Side-chain substitutions in a minibinder against an HxlR-type helix-turn-helix protein

A surface that mixes charged, polar and aromatic groups poses a chemical problem for a binder, which must cover the nonpolar parts while compensating the polar ones for the water it displaces. The site examined here was such a surface, formed by helices, strands and loops of an HTH hxlR-type domain-containing protein from the Bacteroidota/Chlorobiota group. All structures and binding effects were computed rather than measured.

Target sequence: MKMRSHCPVNYALEHFGDKWSLLIIRDLMFKNKRHYNEFFEAEEKVSTSVLGSRLRSLEEAGIISKGEDGVKKSRIRYSLTRKGINLLPLMTELILWSNDFDVETATDEGFIKNVQEGKADYLANLEKKLIQEHLKE

Starting minibinder, 79 residues: SEIEVMLENSEFQVEGAEAYEEQIGIPPPAGSAPEARRQLEIARRMTSPAEKRARLASLGAALERLLRIRVEQKRRLEQ

The predicted pose of the binder on its target:
Amino acid sequence: MKMRSHCPVNYALEHFGDKWSLLIIRDLMFKNKRHYNEFFEAEEKVSTSVLGSRLRSLEEAGIISKGEDGVKKSRIRYSLTRKGINLLPLMTELILWSNDFDVETATDEGFIKNVQEGKADYLANLEKKLIQEHLKE
Amino acid sequence: SEIEVMLENSEFQVEGAEAYEEQIGIPPPAGSAPEARRQLEIARRMTSPAEKRARLASLGAALERLLRIRVEQKRRLEQ
């Protein structure tokens, strides 16, 4: 894909600056969703064509990968790549920012408490879990 | 190409319909997913790009509606 510039903020915008890409990453990273229909049923109600397009773009960017489902070989199972897992600190800061300003936030209280009590250790443990679940299946 | 993208999207939609019908207890051939799969296979074999695009657009619209119905059915079963 040809980028508008190599400014690091623009690099990020070219990969997940739309309304849907970070929600797919949210679902993979925090909600243990691994399949198209699981992303499709999200509360935000993405259309099927947009969802397909975003999944394709995230794969082409090396943020997610496709694999076979363990039981049904024809069913695609999505995983975060190492590049995708490295978004965990960014996603955490987005959640904290939203929690600070949205009085109606749906943020999980346990997540906020754990981050406030020891961000570095908590995120290191989450990273280990993601590596095990997505890279080492 | 645009048609390859449409084919890939239609495959995602059919897989989704198959998954939802299994989850809500509608076994083939009773549900809508088997016919949708057949229609996708027909579209794959078409040789006219214009006819193929039209077939895939129509199938895509129908599957979008079906998937929303199946999502709601699944939600009702989980209550």
């Amino acid at each position: 894909m040809k980028m508008r510039s190599h400014c690091p903020v623009n690099y990020a915008l070219e990969h997940f600056g739309d309304k849907w890409s970070l929600l797919i990453i949210r679902d993979l990273m925090f909600k243990n969703k691994r399949h198209y229909n699981e992303f499709f049923e999200a509360e935000e109600k993405v259309s099927t064509s947009v969802l397909g397009s975003r999944l394709r773009s995230l794969e082409e960017a090396g943020i997610i990968s496709k694999g076979e489902d363990g039981v049904k070989k024809s069913r695609i199972r999505y995983s975060l790549t190492r590049k995708g897992i490295n978004l965990l600190p960014l996603m955490t800061e987005l959640i904290l920012w939203s929690n600070d300003f949205d009085v109606e936030t749906a943020t999980d209280e346990g997540f906020i408490k754990n981050v406030q009590e020891g961000k570095a250790d908590y995120l290191a443990n989450l990273e280990k879990k993601l590596i095990q679940e997505h890279l080492k299946e | 190409s645009e048609i390859e993208v449409m084919l890939e999207n239609s495959e995602f939609q059919v897989e989704g319909a198959e998954a939802y019908e299994e989850q809500i207890g509608i076994p083939p051939p009773a549900g809508s997913a088997p016919e949708a799969r057949r229609q996708l296979e027909i579209a794959r074999r078409m040789t006219s790009p214009a006819e193929k695009r039209a077939r895939l657009a129509s199938l895509g619209a129908a599957l979008e509606r079906l998937l929303r119905i199946r999502v709601e059915q699944k939600r009702r079963l989980e209550q």

Each design was made from the best binder so far, termed the incumbent, and compared with it. Substitutions were carried forward only when a design replaced the incumbent.

With E8D and E22V, the binder was predicted to hold the target far less firmly. In helix 1, E8 had formed salt bridges with target R56 and K66, and E22 with target K72. The variant could not be placed reliably on the target. Shortening one acid and removing the other may have disrupted these pairings, but the two effects were not separated.

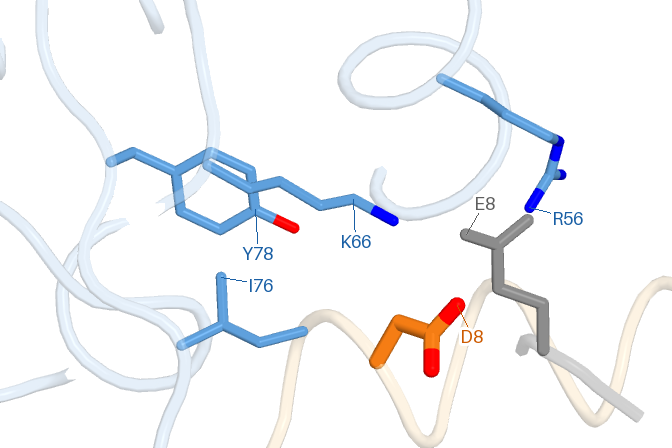
E8D overlaid on the incumbent's pose, with the old side chain in gray, the new one in orange, and target R56, K66, I76 and Y78 in blue. The close-ups each come from a single predicted structure, whose polar contacts are dashed; the text counts only contacts that most of the models share.

The E64F/R68D mutant was expected to bind far less avidly than the incumbent. In helix 3, E64 had hydrogen-bonded to the side chain and backbone of target T48, while R68 lay against target F40 and bonded to the backbone of target K45 and V46. No dependable complex emerged, plausibly because phenylalanine cannot make glutamate's hydrogen bonds and aspartate lacks arginine's reach and donor groups.

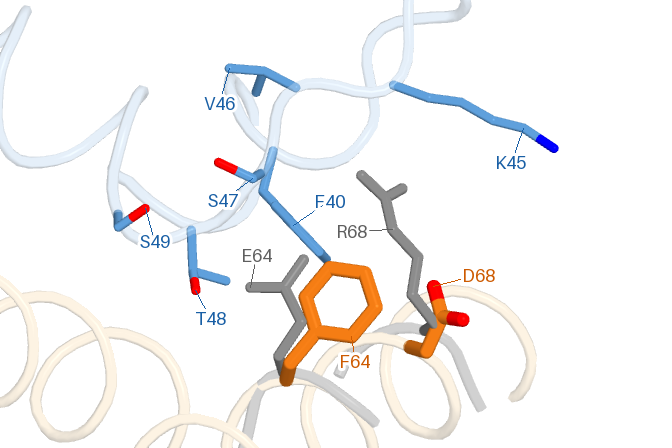
E64F and R68D with target F40, K45, V46, S47 and T48.

Predicted affinity after E15F stood far below that of the incumbent. E15, in helix 1, had only grazed target S74 and I76, and the variant's binding mode was uncertain. Such light contacts did not explain the loss, although a rigid aromatic ring may have fitted poorly beside the target loop.

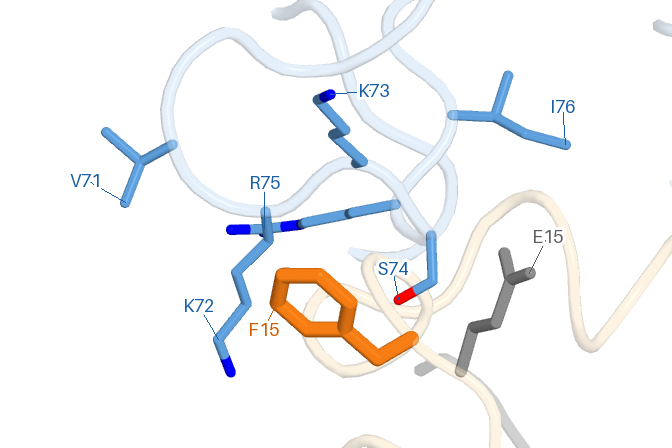
E15F overlaid on the incumbent's pose, near target K72, S74, R75 and I76.

With G16S, Y20L, E64A and R68Y, the modelled binder held the target much less firmly. In helix 1, G16 had lain close to target N37, and Y20 had hydrogen-bonded to target N37 and E41. No reliable pose was obtained. Losing the helix 3 hydrogen bonds of E64 and R68 was a possible cause, but none of the four substitutions could be singled out.

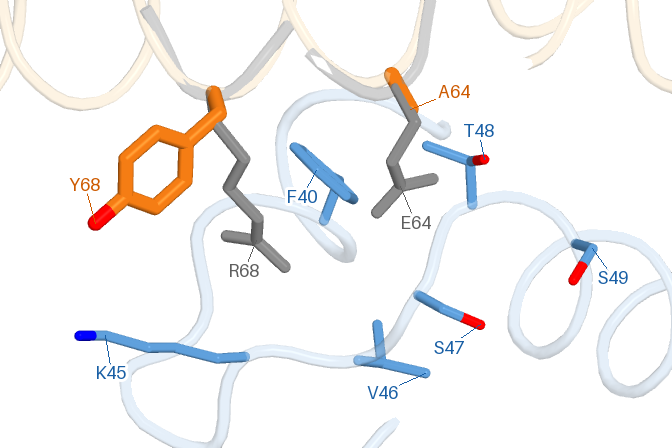
R68Y and E64A with target F40, K45, V46 and T48.

The Q23I mutant was predicted to bind much less avidly than the incumbent. Q23, in helix 1, had made only marginal contact with target N37 and R75, and the variant had no well-defined position on the target. The contacts left this result unexplained, though a branched hydrocarbon may have been ill suited to such polar neighbours.

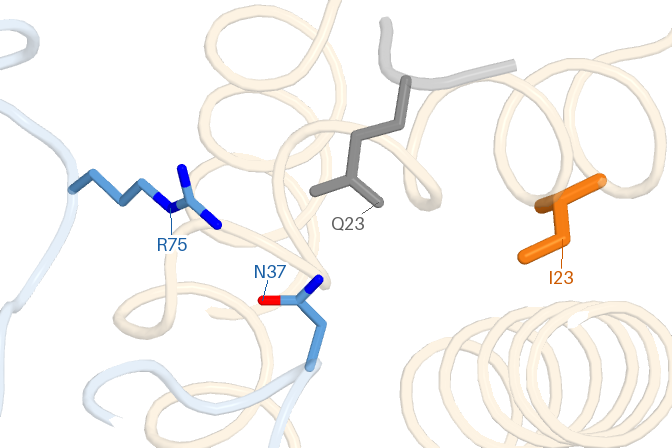
Q23I overlaid on the incumbent's pose, beside target N37 and R75.

Computed affinity after E15Q and Y20L stood above that of the incumbent. Q15 gained a hydrogen bond to the backbone of target S74, perhaps because an amide can donate where a carboxylate only accepts. L20 gave up the tyrosine's hydrogen bonds to target N37 and E41 and instead rested against E41. Either substitution could have supplied the gain, and both were carried forward.

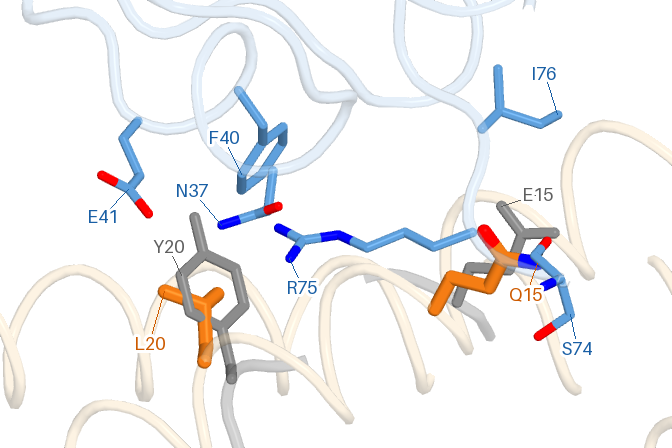
Y20L and E15Q with target N37, E41, S74, R75 and I76.

With V71I, the binder was predicted to hold the target far less firmly. Valine and isoleucine at this helix 3 position both lay against target F40 and E41, so no lost contact accounted for the drop. The space may have been too tight for one more carbon.

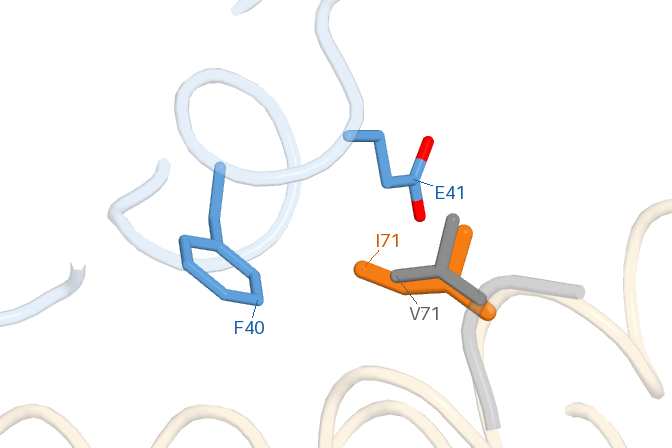
V71I beside target F40 and E41.

The Q15M/Q23M mutant was expected to bind far less avidly than the incumbent. Q15 had bonded to the backbone of target S74, whereas Q23 had merely brushed target N37, E41 and R75. The variant gave no trustworthy complex. Methionine lacks the amide that made the backbone bond, but a nonpolar residue at binder position 23 had already fared badly alone, so either substitution could have been responsible.

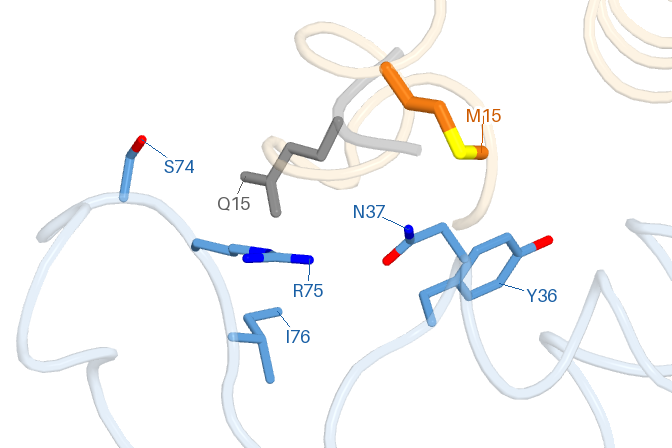
Q15M with target Y36, N37, S74, R75 and I76.

Predicted affinity after F12L stood far above that of the incumbent. In helix 1, F12 had contacted target Y36, G52 and I76, of which L12 retained only Y36. Binder Q15, however, gained a hydrogen bond to the backbone of target I76. The smaller side chain may have let the helix settle more favorably against the target, despite touching less of it. F12L was carried forward.

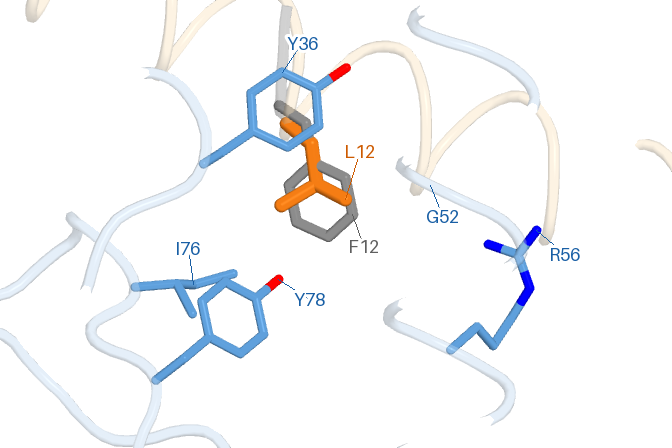
F12L with target Y36, G52, R56, I76 and Y78.

With S10V, L12Q, G60A and R68H, the modelled binder held the target less firmly. Q12 stayed against target Y36 and added a hydrogen bond to target Y78. H68 still met target F40 but lost the arginine's bonds to the backbone of target K45 and V46. Binder positions 10 and 60 made no persistent target contact before or after. The lost bonds, or the cost of partly burying an amide, may have outweighed the new interaction.

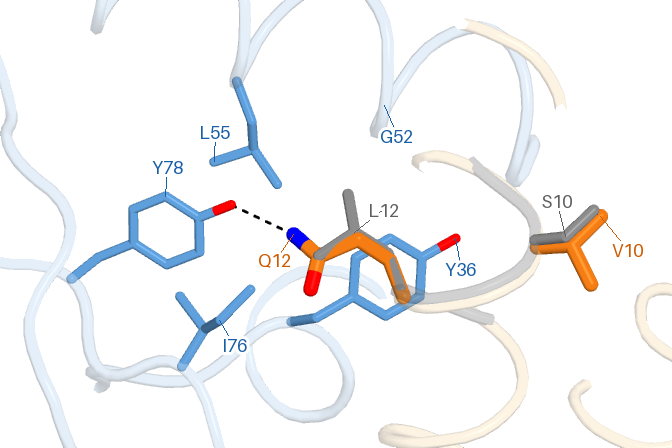
L12Q and S10V with target Y36, G52, L55, I76 and Y78.

The E64Q/L67I mutant was predicted to bind much less avidly than the incumbent. Q64 kept the hydrogen bonds to target T48 but no longer lay against target S47, and I67 contacted target F40 as leucine had. Binder Q13 gained contact with target Y36. These modest differences did not explain so large a loss, which might have reflected the missing charge or the altered branching in helix 3.

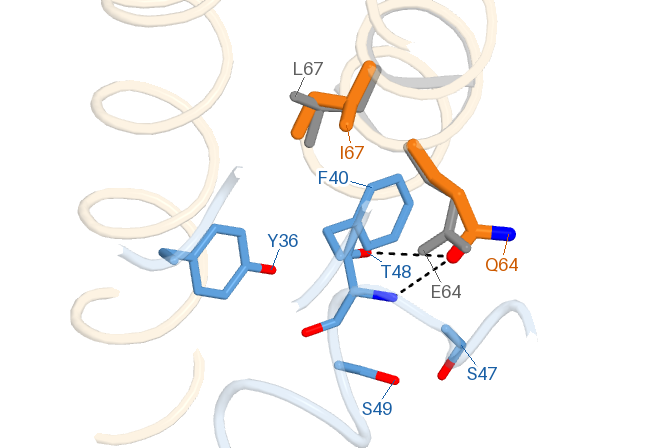
E64Q and L67I with target Y36, F40, S47 and T48.

Computed affinity after V5E, N9D, Q13M and R65E stood above that of the incumbent. In helix 1, E5 preserved the valine's contact with target R56 and added a salt bridge and a hydrogen bond from its own backbone. D9 turned a hydrogen bond to the same arginine into a salt bridge. M13 lost a hydrogen bond to target T48 but lay against both T48 and target Y36, while binder position 65 remained out of steady contact. Elsewhere, L12 now reached target I76 and Y78, and Q15 leaned on target R75. Charge pairing and fuller nonpolar packing may both have contributed, and all four substitutions were carried forward.

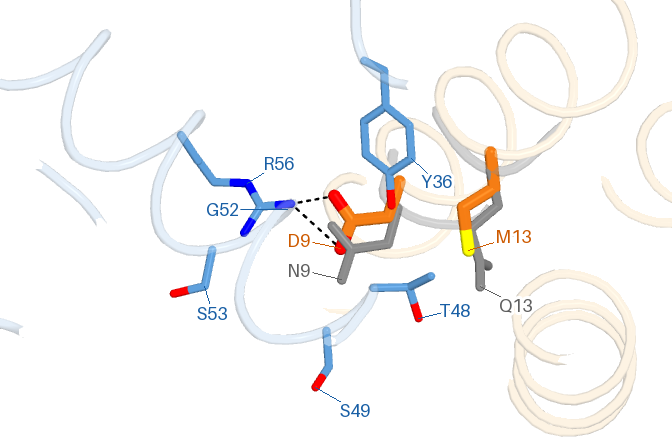
Q13M and N9D with target Y36, T48, G52 and R56.

With E8Y, L12Y, Q15D and K74Y, the binder was predicted to hold the target far less firmly. E8 and K74 had formed salt bridges with target R56 and E41, respectively, L12 had nestled among target Y36, I76 and Y78, and Q15 had bonded to the target backbone. The variant's placement was unresolved. Lost charge pairs, a missing amide donor and renewed aromatic bulk at binder position 12 were all plausible causes.

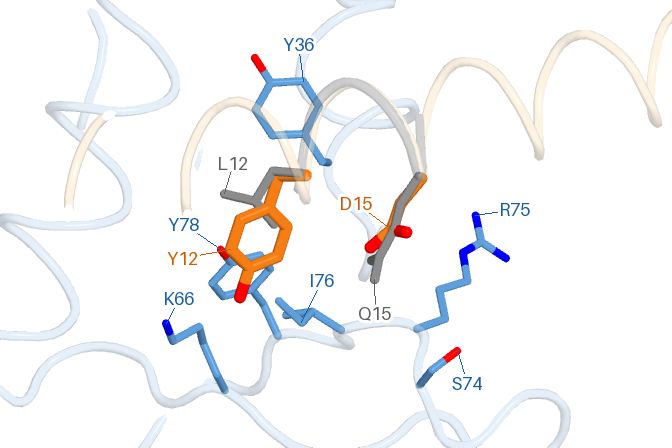
L12Y and Q15D overlaid on the incumbent's pose, near target Y36, S74, R75, I76 and Y78.

The Q39Y mutant was expected to bind about as well as the incumbent. Neither residue at this helix 2 position made lasting contact with the target, which probably explained the tolerance. The substitution was not retained.

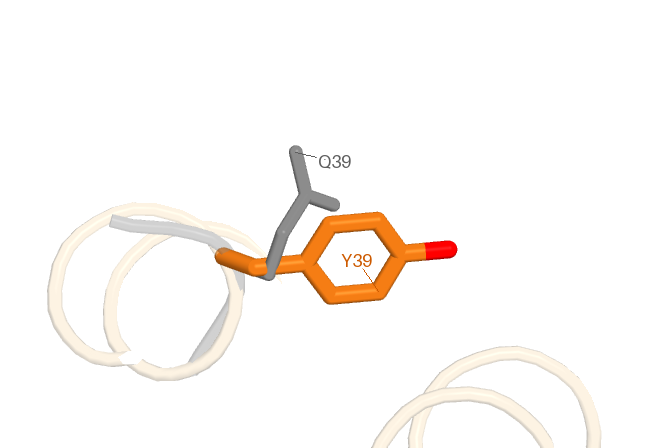
Q39Y, with no target residue near enough to be drawn.

Predicted affinity after D9N, M13Q, A19S and Q39Y stood far below that of the incumbent. The design removed the acid at binder position 9 that had paired with target R56, along with the methionine that had covered target Y36 and T48. A19, in helix 1, had only skimmed target N37 and R75. No reliable binding mode was found. Because Q39Y alone had made little difference, the loss probably arose among the other three substitutions.

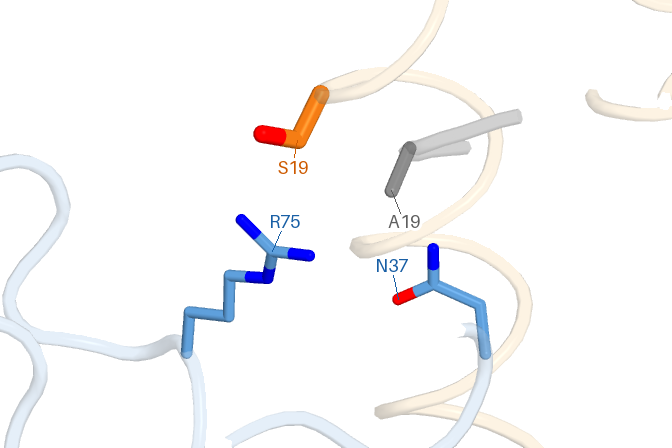
A19S overlaid on the incumbent's pose, beside target N37 and R75.

With G16E and L20M, the modelled binder held the target less firmly. Where glycine had scarcely reached target N37, E16 contacted target Y36 and N37, bonded to the N37 backbone and formed a salt bridge with target R75. M20 kept contact with target N37 but lost target E41. Binder A19 and E64 gained contacts, but L12 parted from target Y78, and Q15 lost its contact with target R75 and its bond to target I76. The new interactions may have displaced more valuable ones.

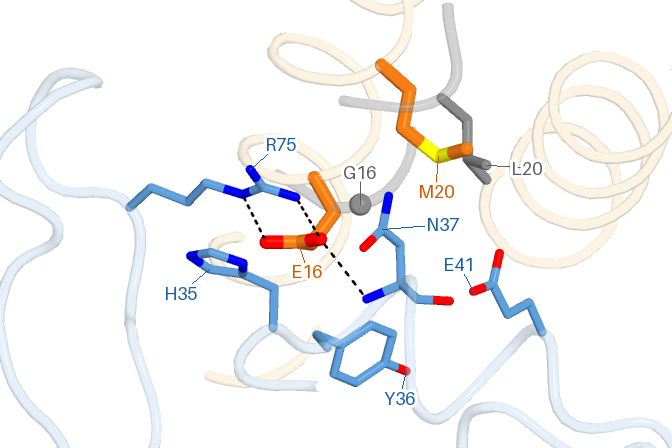
G16E and L20M with target Y36, N37, E41 and R75.

The K74D mutant was predicted to bind far less avidly than the incumbent. K74, in helix 3, had lain along target E41 and formed a salt bridge with it. The variant could not be positioned with confidence, but a short acid in place of lysine probably turned that attraction into repulsion.

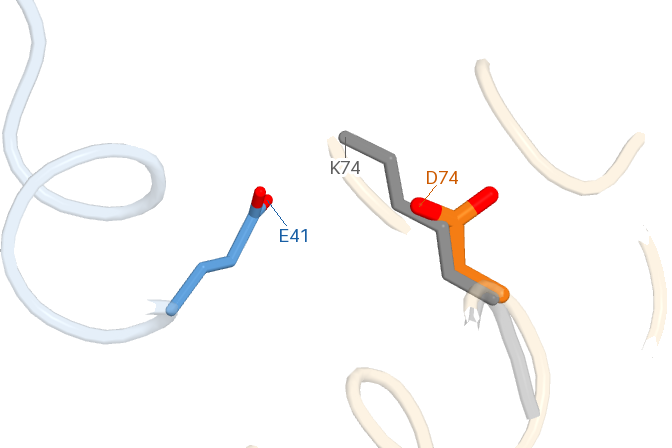
K74D overlaid on the incumbent's pose, beside target E41.

The best design overall carried V5E, N9D, F12L, Q13M, E15Q, Y20L and R65E. It was predicted to bind far more strongly than the starting minibinder, and its interface was modelled with confidence.

Final sequence: SEIEEMLEDSELMVQGAEALEEQIGIPPPAGSAPEARRQLEIARRMTSPAEKRARLASLGAALEELLRIRVEQKRRLEQ

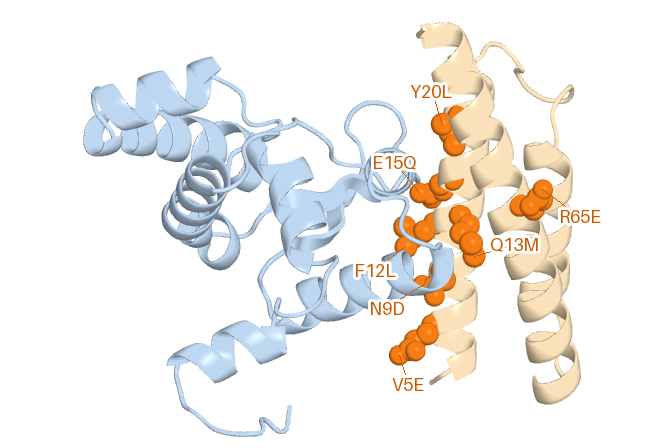
The whole final complex, with the target in pale blue, the binder in pale orange, and side chains that differ from the start as orange spheres.

The predictions favored a binder that engaged this target through helices 1 and 3. On helix 1, they favored the acids E5, E8 and D9 around target R56, followed by the nonaromatic hydrophobes L12 and M13 over the patch formed by target Y36, T48, I76 and Y78. Leucine in place of phenylalanine at binder position 12 was the only gain traced to a single substitution. The favored helix also offered the amide of Q15 to the backbone of target S74 and I76, the acid E18 to target K72, and L20 to target N37 and E41. On helix 3, the predictions favored keeping E64 as a hydrogen-bond partner for target T48, with L67, R68 and the compact V71 around target F40 and the positive K74 opposite target E41.

The clearest choices to avoid, each predicted to be very costly alone, were phenylalanine at binder position 15, isoleucine at 23 or 71, and aspartate at 74. Replacing binder E8, G16, E64, L67 or R68 was also disfavored, though only in combination with other substitutions. Additional contacts did not reliably improve a design, and the predictions instead favored complementary charges, hydrogen bonds to the target backbone and nonpolar side chains sized to the available space.